An aspartate, short and negatively charged, sits in a loop on the surface of toluene monooxygenase from Pseudomonadota. The site around it mixes further acidic side chains with small polar and nonpolar ones, and our binder is an antibody Fv.

The target sequence, which may be only part of the enzyme: MALFPIIGRFEGDFVPHLCPVDTDDTMPVIAEKVAVHSVARRVPPNPDAQGYEVLVDGEVIAEDRTLGELNLAPLYWVDVRWKRA

The starting design: VH: DVQLQESGPSLVKPSQTLSLTCSVTGDSGTSKHWSWIRKFPGNRLEYMGYVNYRGNSYYNPSLKSRISITRDTSKNQYYLDLNSVTTEDTATYYCANRLLSYWGQGTLVTVSA VL: DIVLTQSPATLSVTPGNSVSLSCRASQSVTYLLHWYQQKSHESPRLLIKYTRTRMSGIPSRFRGRGRGTRFRLSINSVETEDFGMYFCQQYYSKPYTFGGGTKLEIK

Here is the predicted structure of the unmutated complex.
């Protein structure tokens, strides 16, 4: 619904990025908007991965949740990594 | 589990407003994101839009300002209004959840003079 | 809008044989591609979300793969219950769009 800024960092990249996202974006969409700044640049592609995980304050956020549901402050740190197991 | 059911008229005249209701029963939980999709003759599916958990709506630009999706959370009902219909709006209309993993049964709406 | 092109439009198969259905996107949808089955007089049923994750109750003979613009749905050893329409759908960019479908029918 609305544009919202986050600070995204992909696991393995030490450069965080300002990522404009949508408050109605689900976690996989958030993850891709972060990943495009890192994967195939400082982070090698992983063709065997089954997607991404999004973490806020160290906790994995369920895939079907939207950014707006998290009630984050603007520019909040969001970590992204290759989905495990 | 969640069950969805569409209701409304099966026949609407051109230039009128098509109005449908989606009634949600079962474990609707705390998530209130519900979508409308339609299937045209010839098996073409179109994502029409949604209303989110805060009551804000998204509409497919192809429907421009003709569409309105609203809700009444006290009744657990979600509404589709499509204004100024033409015969090209004849389709089966479905409501569904965010991931489109639960679909209603669908209701055929025919637009004909 | 992201256009999803499914091929073939119709696929005739003898039960027991394996098939592969194609979905091509006009631009990258990453892995945010879902597959639906719709049988006559039924609502669409989500089979596979996020390219390769089978929904609960979906037999292992259904497998998805792909990334970016090219996706496939494989059905190993097709059973009579598998005949019907199959749609791909992207959930990457609004407006979300569907492919035109592949009809799987008995040969």
């Amino acid at each position: 619904m609305a544009l919202f800024p986050i600070i995204g960092r992909f696991e393995g990249d030490f450069v965080p990025h300002l990522c404009p996202v949508d408050t109605d974006d689900t976690m996989p969409v958030i993850a891709e908007k972060v990943a495009v700044h890192s994967v195939a640049r400082r982070v090698p592609p992983n063709p065997d991965a089954q997607g991404y995980e999004v973490l806020v304050d160290g906790e994995v956020i369920a895939e079907d949740r939207t950014l707006g549901e998290l009630n984050l402050a603007p520019l909040y740190w969001v970590d992204v990594r290759w989905k495990r197991a | 589990d969640v069950q969805l059911q569409e209701s409304g008229p099966s026949l609407v005249k051109p230039s009128q407003t098509l109005s449908l209701t989606c009634s949600v029963t079962g474990d609707s939980g705390t998530s209130k994101h519900w979508s409308w999709i339609r299937k045209f003759p010839g098996n073409r599916l179109e994502y029409m839009g949604y209303v989110n958990y805060r009551g804000n709506s998204y509409y497919n630009p192809s429907l421009k300002s003709r569409i309105s999706i609203t809700r009444d959370t006290s009744k657990n009902q979600y509404y589709l209004d499509l204004n100024s219909v033409t015969t090209e709006d004849t389709a089966t209309y479905y409501c569904a959840n965010r991931l489109l993993s639960y679909w209603g049964q669908g209701t055929l709406v025919t637009v004909s003079a | 809008d992201i256009v999803l092109t499914q091929s073939p439009a119709t696929l005739s198969v003898t039960p027991g044989n394996s098939v592969s259905l194609s979905c091509r996107a006009s631009q990258s949808v990453t892995y945010l591609l879902h597959w639906y089955q719709q049988k006559s007089h039924e609502s669409p049923r989500l089979l596979i979300k996020y390219t390769r994750t089978r929904m609960s109750g979906i037999p292992s003979r259904f497998r998805g793969r792909g990334r970016g613009t090219r996706f496939r749905l494989s059905i190993n050893s097709v059973e009579t219950e598998d005949f019907g329409m199959y749609f791909c759908q992207q959930y990457y960019s609004k407006p979300y769009t569907f492919g035109g479908g592949t009809k799987l029918e008995i040969k």

Every structure and binding effect here is computed, not measured. Binder residues are marked VH or VL and numbered sequentially along each chain; unmarked residues are the target's. Each candidate is compared with the reference, the best design so far. The first reference is the starting design, which has no reliably predicted position on the target.

## Candidate 1

What happens if we change VH Leu99 to Gln, making a CDR-H3 side chain polar?

Result: The candidate ranks lower, and we keep the starting design. Neither version docks convincingly, so contacts cannot tell us why.

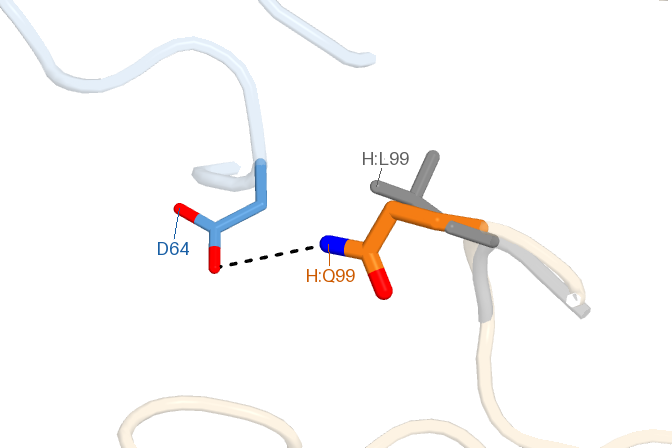
VH Leu99 to Gln with Asp64, showing the old side chain in gray, the new in orange and target residues in blue. Only one of the repeated predictions is pictured each time, with dashes for its possible hydrogen bonds; the text follows the consensus of the predictions, so the two can differ.

## Candidate 2

How about two replacements in CDR-H2, VH Tyr53 to Arg and VH Tyr58 to Phe?

Result: Computed binding goes down, and both are dropped. One adds a charge and the other removes a hydroxyl, but their effects cannot be separated, and the placement remains uncertain.

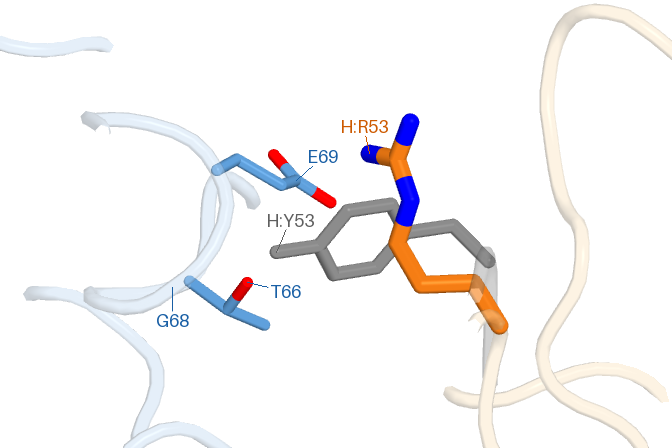
VH Tyr53 to Arg with Thr66, Gly68 and Glu69.

## Candidate 3

What if we shorten a polar side chain in that loop, VH Asn52 to Ser?

Result: This is a predicted loss, so the asparagine stays. There is still no dependable model of the complex to explain it.

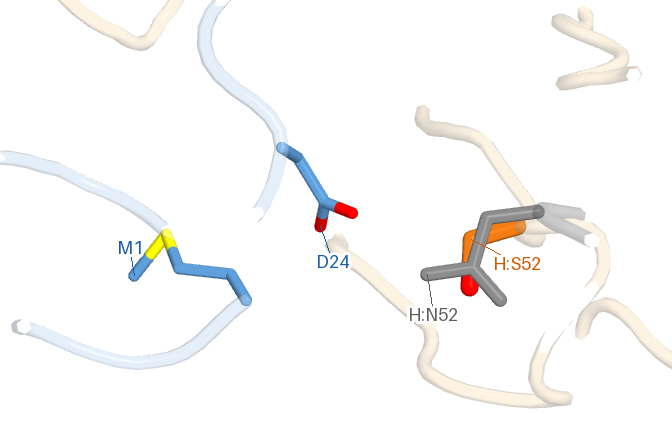
VH Asn52 to Ser with Met1 and Asp24.

## Candidate 4

In CDR-L3, what does VL Tyr92 to Leu do?

Result: The candidate ranks higher and becomes the reference. The Fv now takes a credible position, with the leucine just brushing the helical residues Val29 and Glu32. So light a touch explains little, though the smaller side chain may let the loop settle against the helix.

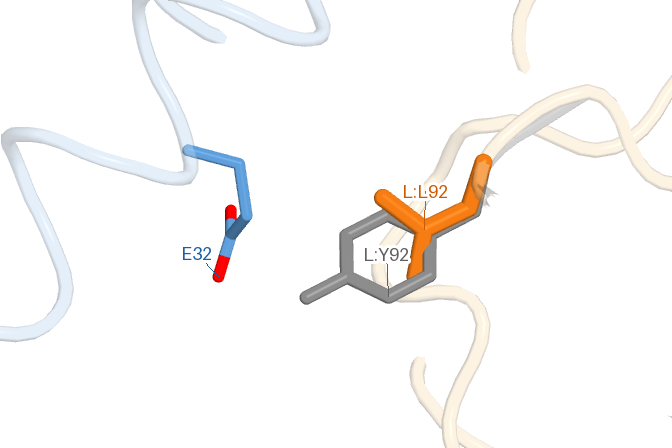
VL Tyr92 to Leu with Glu32.

## Candidate 5

Does one methyl group matter, as in VL Thr30 to Ser in CDR-L1?

Result: It brings a predicted gain, and we carry it forward. Threonine only rests against Glu32, whereas serine also forms a hydrogen bond to it. Without the methyl, the hydroxyl is probably freer to face the carboxylate.

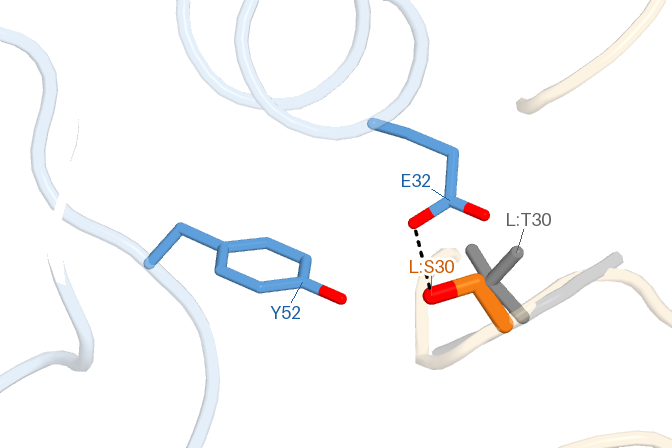
VL Thr30 to Ser with Glu32 and Tyr52.

## Candidate 6

What comes of a larger hydrophobic group in the same loop, VL Leu32 to Phe?

Result: The replacement is predicted to impair binding and is set aside. Phenylalanine keeps leucine's contacts with Pro28 and Val29 and reaches Glu32 too. However, VL Ser30 and VL Leu92 stop packing against Glu32, and VL Tyr50 leaves Glu63. The ring seems to crowd its neighbors.

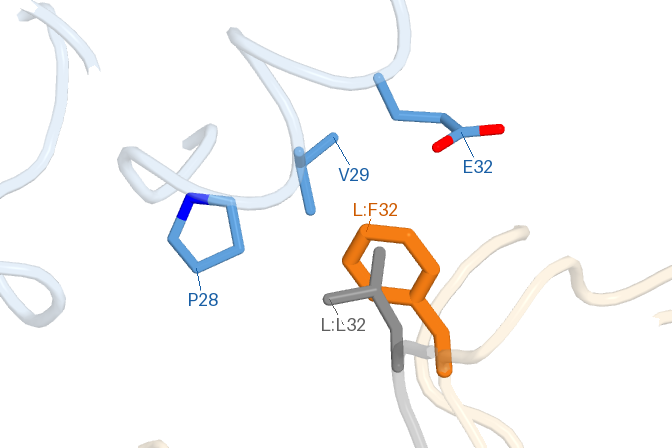
VL Leu32 to Phe with Pro28, Val29 and Glu32.

## Candidate 7

On this acidic surface, what follows from VH Arg98 to Tyr in CDR-H3?

Result: Computed binding goes up, giving us a new reference. Arginine lies against Thr26 and Thr66 without forming a salt bridge. Tyrosine retains both contacts and adds a hydrogen bond to the backbone of Asp24. A well-placed hydroxyl appears to be worth more here than an unpaired charge.

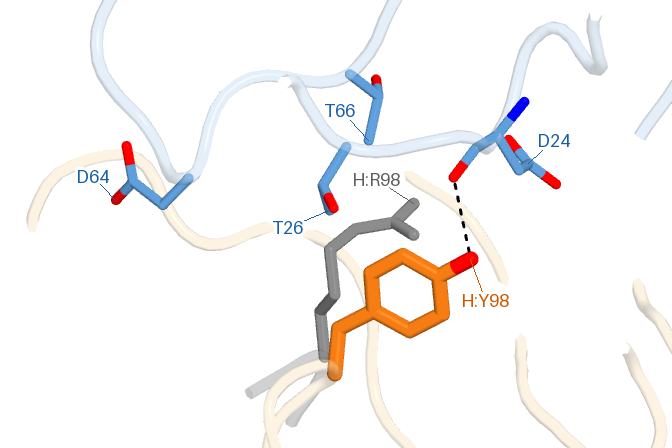
VH Arg98 to Tyr with Asp24, Thr26, Asp64 and Thr66.

## Candidate 8

What about exchanging a CDR-H2 ring for a flexible chain, VH Tyr50 to Met?

Result: This is computed to be unfavorable, and the reference stands. Tyrosine packs against Asp24 and hydrogen-bonds to it, while methionine has no hydroxyl and only grazes it. New hydrogen bonds from VH Thr30 to Asp64 and from VH His33 to Glu69 apparently fail to compensate.

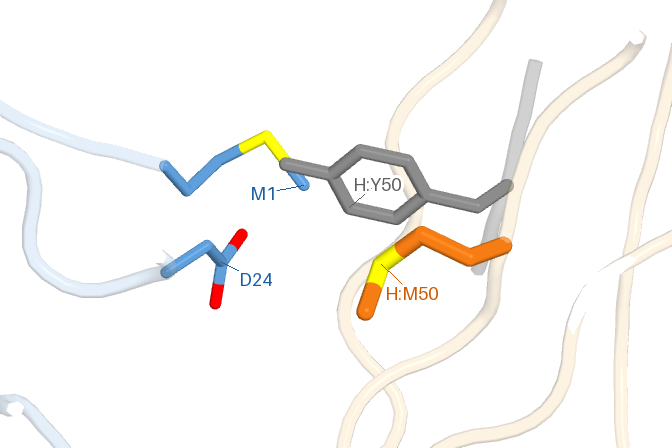
VH Tyr50 to Met with Met1 and Asp24.

## Candidate 9

Suppose we combine VH His33 to Ser in CDR-H1 with VH Tyr98 to Leu?

Result: The pair ranks lower and is discarded. Serine gives up histidine's packing on Asp24 and scarcely reaches Glu69. Leucine keeps Thr26 but loses Thr66 and the bond to the Asp24 backbone. Elsewhere, VL Arg67 loses its bond to Tyr52, though VH Thr30 gains one to Asp64 and other residues close in on Thr26. Reduced contact with Asp24 is a plausible cause, but we cannot pin it on either replacement.

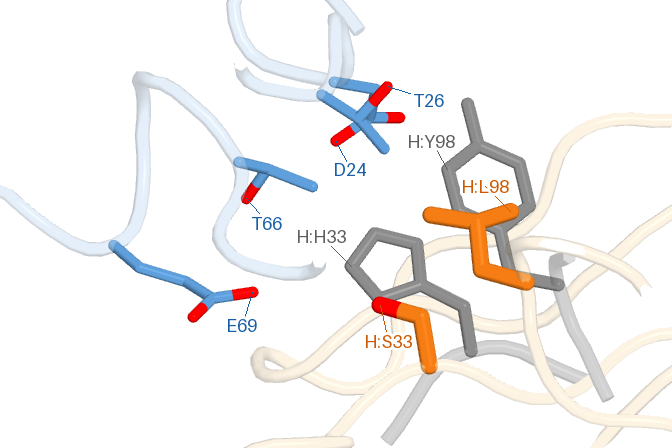
VH Tyr98 to Leu and VH His33 to Ser with Asp24, Thr26, Thr66 and Glu69.

## Candidate 10

Back in CDR-H2, how does VH Tyr50 to Pro fare?

Result: The predicted loss is large, so tyrosine remains. Proline makes no lasting target contact, surrendering both the packing and the hydrogen bond at Asp24. Its constrained backbone may also distort the start of the loop, which could explain why it fares worse than methionine.

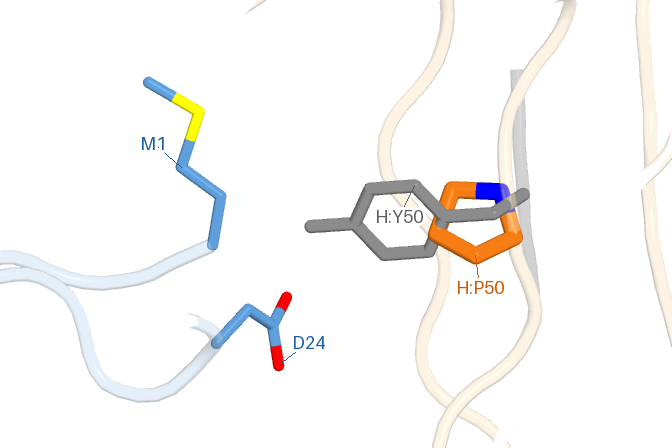
VH Tyr50 to Pro with Met1 and Asp24.

## Candidate 11

What if we change shape at constant size, with VL Leu32 to Ile?

Result: Computed binding is essentially unchanged, and we keep leucine. Both isomers lie against Pro28 and Val29. VL Tyr31 gains a bond to the Tyr52 backbone, while VH Asn56 loses contact with Met1. Taken with phenylalanine, this suggests that size matters more here than branching.

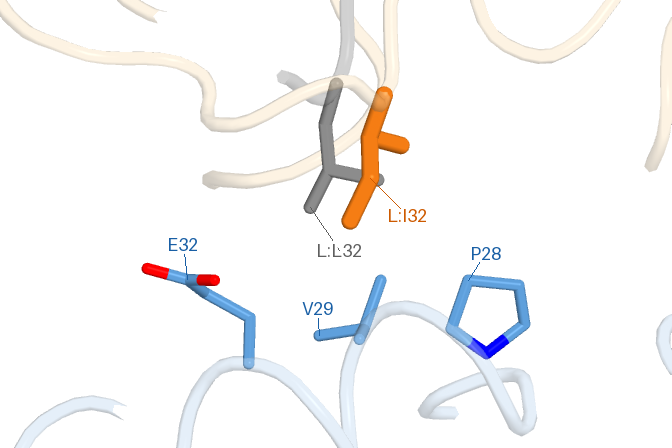
VL Leu32 to Ile with Pro28, Val29 and Glu32.

## Candidate 12

What does a positive charge near Glu69 do, as in VH Tyr53 to Lys?

Result: Computed binding goes down, and lysine is not adopted. Tyrosine packs against the helical Gly68 and Glu69 and hydrogen-bonds to their backbone. Lysine hardly touches either and forms no salt bridge. This spot seems to suit a broad ring with a hydroxyl better than a flexible charge.

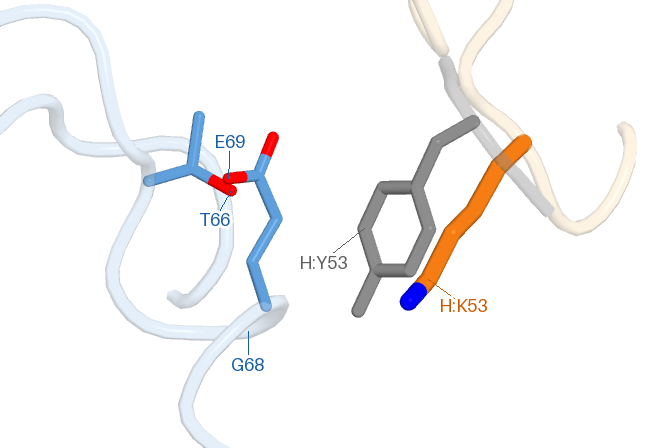
VH Tyr53 to Lys with Thr66, Gly68 and Glu69.

## Candidate 13

What happens when VL Tyr50 to Ile in CDR-L2 accompanies VL Lys94 to Arg in CDR-L3?

Result: Together they are predicted to impair binding, and neither is kept. Isoleucine holds Pro28 but loses tyrosine's contact with Glu63. Arginine preserves lysine's salt bridge to Asp22, adds another to Asp24 and touches Met1. Among other shifts, VL Tyr31 leaves Gly51 and VL Arg67 loses its bond to Tyr52. These losses may outweigh the added bridge, but neither replacement is tested alone.

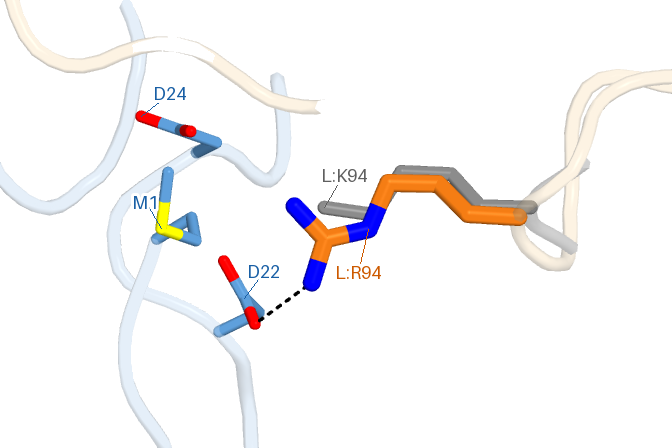
VL Lys94 to Arg with Met1, Asp22 and Asp24.

## Candidate 14

And if VH His33 to Ser is paired with VH Ser57 to Ala in CDR-H2?

Result: The candidate ranks about level, leaving the reference in place. VH Ser33 loses the packing on Asp24, perhaps offset by a new bond from VH Thr30 to Asp64. VH Ala57, like the serine before it, only skims Met1. This hints that the loss in candidate 9 owes more to removing VH Tyr98.

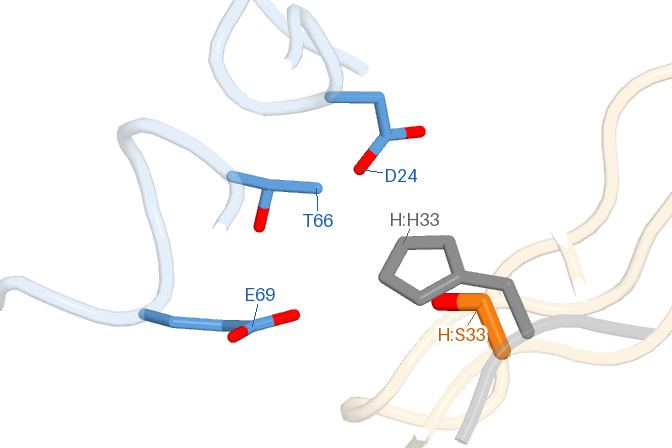
VH His33 to Ser with Asp24, Thr66 and Glu69.

## Candidate 15

What if we remove a side chain entirely, with VL Lys94 to Gly?

Result: This is computed to be unfavorable, so lysine stays. The salt bridge to Asp22 disappears, and glycine makes no steady contact in its place. The charge pair probably contributes, although added loop flexibility could also matter.

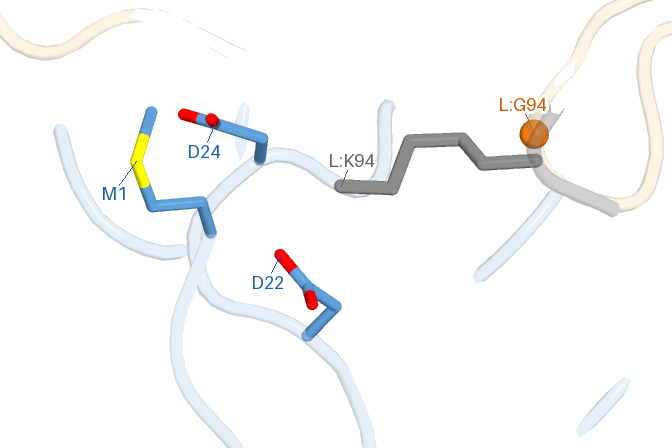
VL Lys94 to Gly with Met1, Asp22 and Asp24.

## Candidate 16

How do two enlargements fare, VH Asn52 to Gln and VL Tyr50 to Trp?

Result: They give a predicted loss and are left behind. Asparagine hydrogen-bonds to Asp24, but the longer glutamine barely meets it. Tryptophan keeps tyrosine's contacts with Pro28 and Glu63. VL gains contacts, including a salt bridge from VL Lys49 to Asp64, while VH Tyr53 loses its Gly68 bond and Glu69 packing. A loosened CDR-H2 may be the cause, though either replacement could contribute.

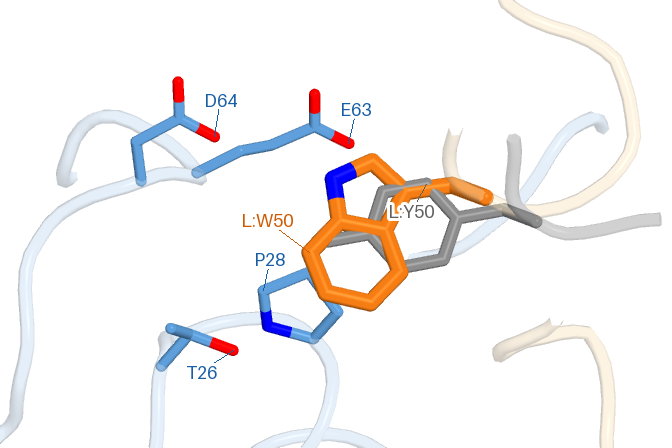
VL Tyr50 to Trp with Thr26, Pro28, Glu63 and Asp64.

## Candidate 17

What about VH His33 to Leu together with VL Tyr91 to Ala in CDR-L3?

Result: The pair is predicted to improve binding and becomes the reference. Leucine packs against Asp24 as histidine does, and alanine, like tyrosine, only brushes Val29. VH Asn56 loses contact with Met1. These contacts do not explain the gain, and neither replacement can take the credit alone.

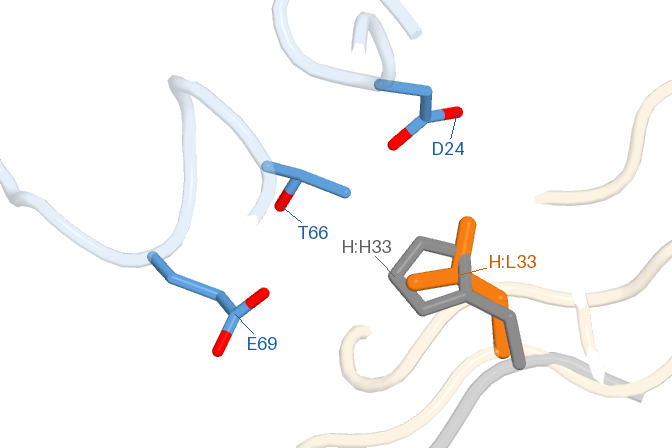
VH His33 to Leu with Asp24, Thr66 and Glu69.

## Candidate 18

What does an amide do in place of a ring, with VH Tyr98 to Gln?

Result: The candidate ranks lower, and the reference holds. Glutamine bonds to the backbone of Asp64 instead of Asp24 and loses the packing on Thr26 and Thr66. VH Lys32 moves against Thr66 and Glu69, but VH Tyr53 loses its Gly68 bond. Of the residues tried here, only tyrosine both covers the threonines and bonds to Asp24, which likely explains its advantage.

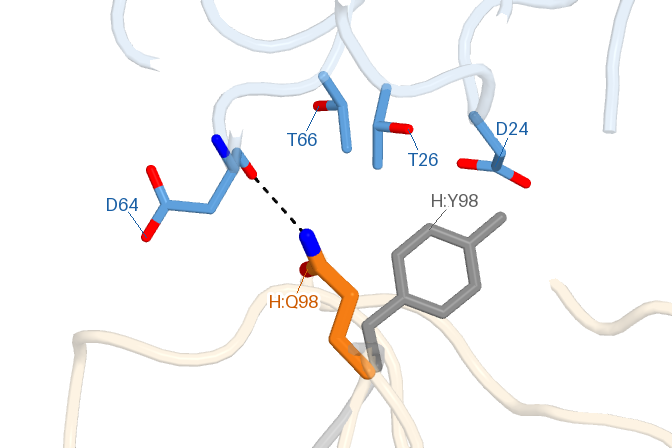
VH Tyr98 to Gln with Asp24, Thr26, Asp64 and Thr66.

## What the target wants

The best design is candidate 17: VH: DVQLQESGPSLVKPSQTLSLTCSVTGDSGTSKLWSWIRKFPGNRLEYMGYVNYRGNSYYNPSLKSRISITRDTSKNQYYLDLNSVTTEDTATYYCANYLLSYWGQGTLVTVSA VL: DIVLTQSPATLSVTPGNSVSLSCRASQSVSYLLHWYQQKSHESPRLLIKYTRTRMSGIPSRFRGRGRGTRFRLSINSVETEDFGMYFCQQALSKPYTFGGGTKLEIK

It carries VH His33 to Leu, VH Arg98 to Tyr, VL Thr30 to Ser, VL Tyr91 to Ala and VL Tyr92 to Leu. It ranks far above the start, with a confidently modelled interface.

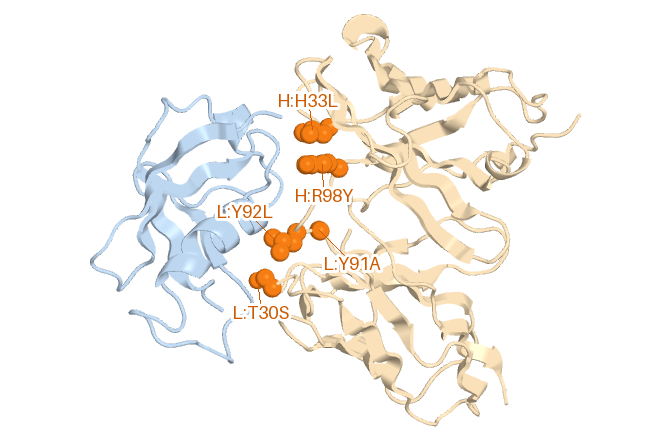
The final complex, with the target in pale blue, the binder in pale orange and side chains that differ from the start as orange spheres.

The predictions favor surrounding Asp24 with neutral hydrogen-bonding groups: VH Tyr50 and VH Asn52 for the residue itself, and VH Tyr98 for its backbone and the two nearby threonines, with VH Leu33 packed alongside. They also favor VH Tyr53 against Gly68 and Glu69.

On the VL side, they favor a medium aliphatic residue at position 32 over Pro28 and Val29, VL Ser30 and VL Leu92 at Glu32, and a positive charge at position 94 for Asp22. VL Tyr50 covers Pro28 and Glu63. VH Arg54 and VL Tyr31, Lys49, Arg52 and Arg67 complete the modelled interface but are untested.

The predictions argue against a bulky ring at VL 32, against giving up the tyrosines at VH 50, 53 and 98, especially for proline at VH 50, and against adding positive charge merely because the surface is acidic.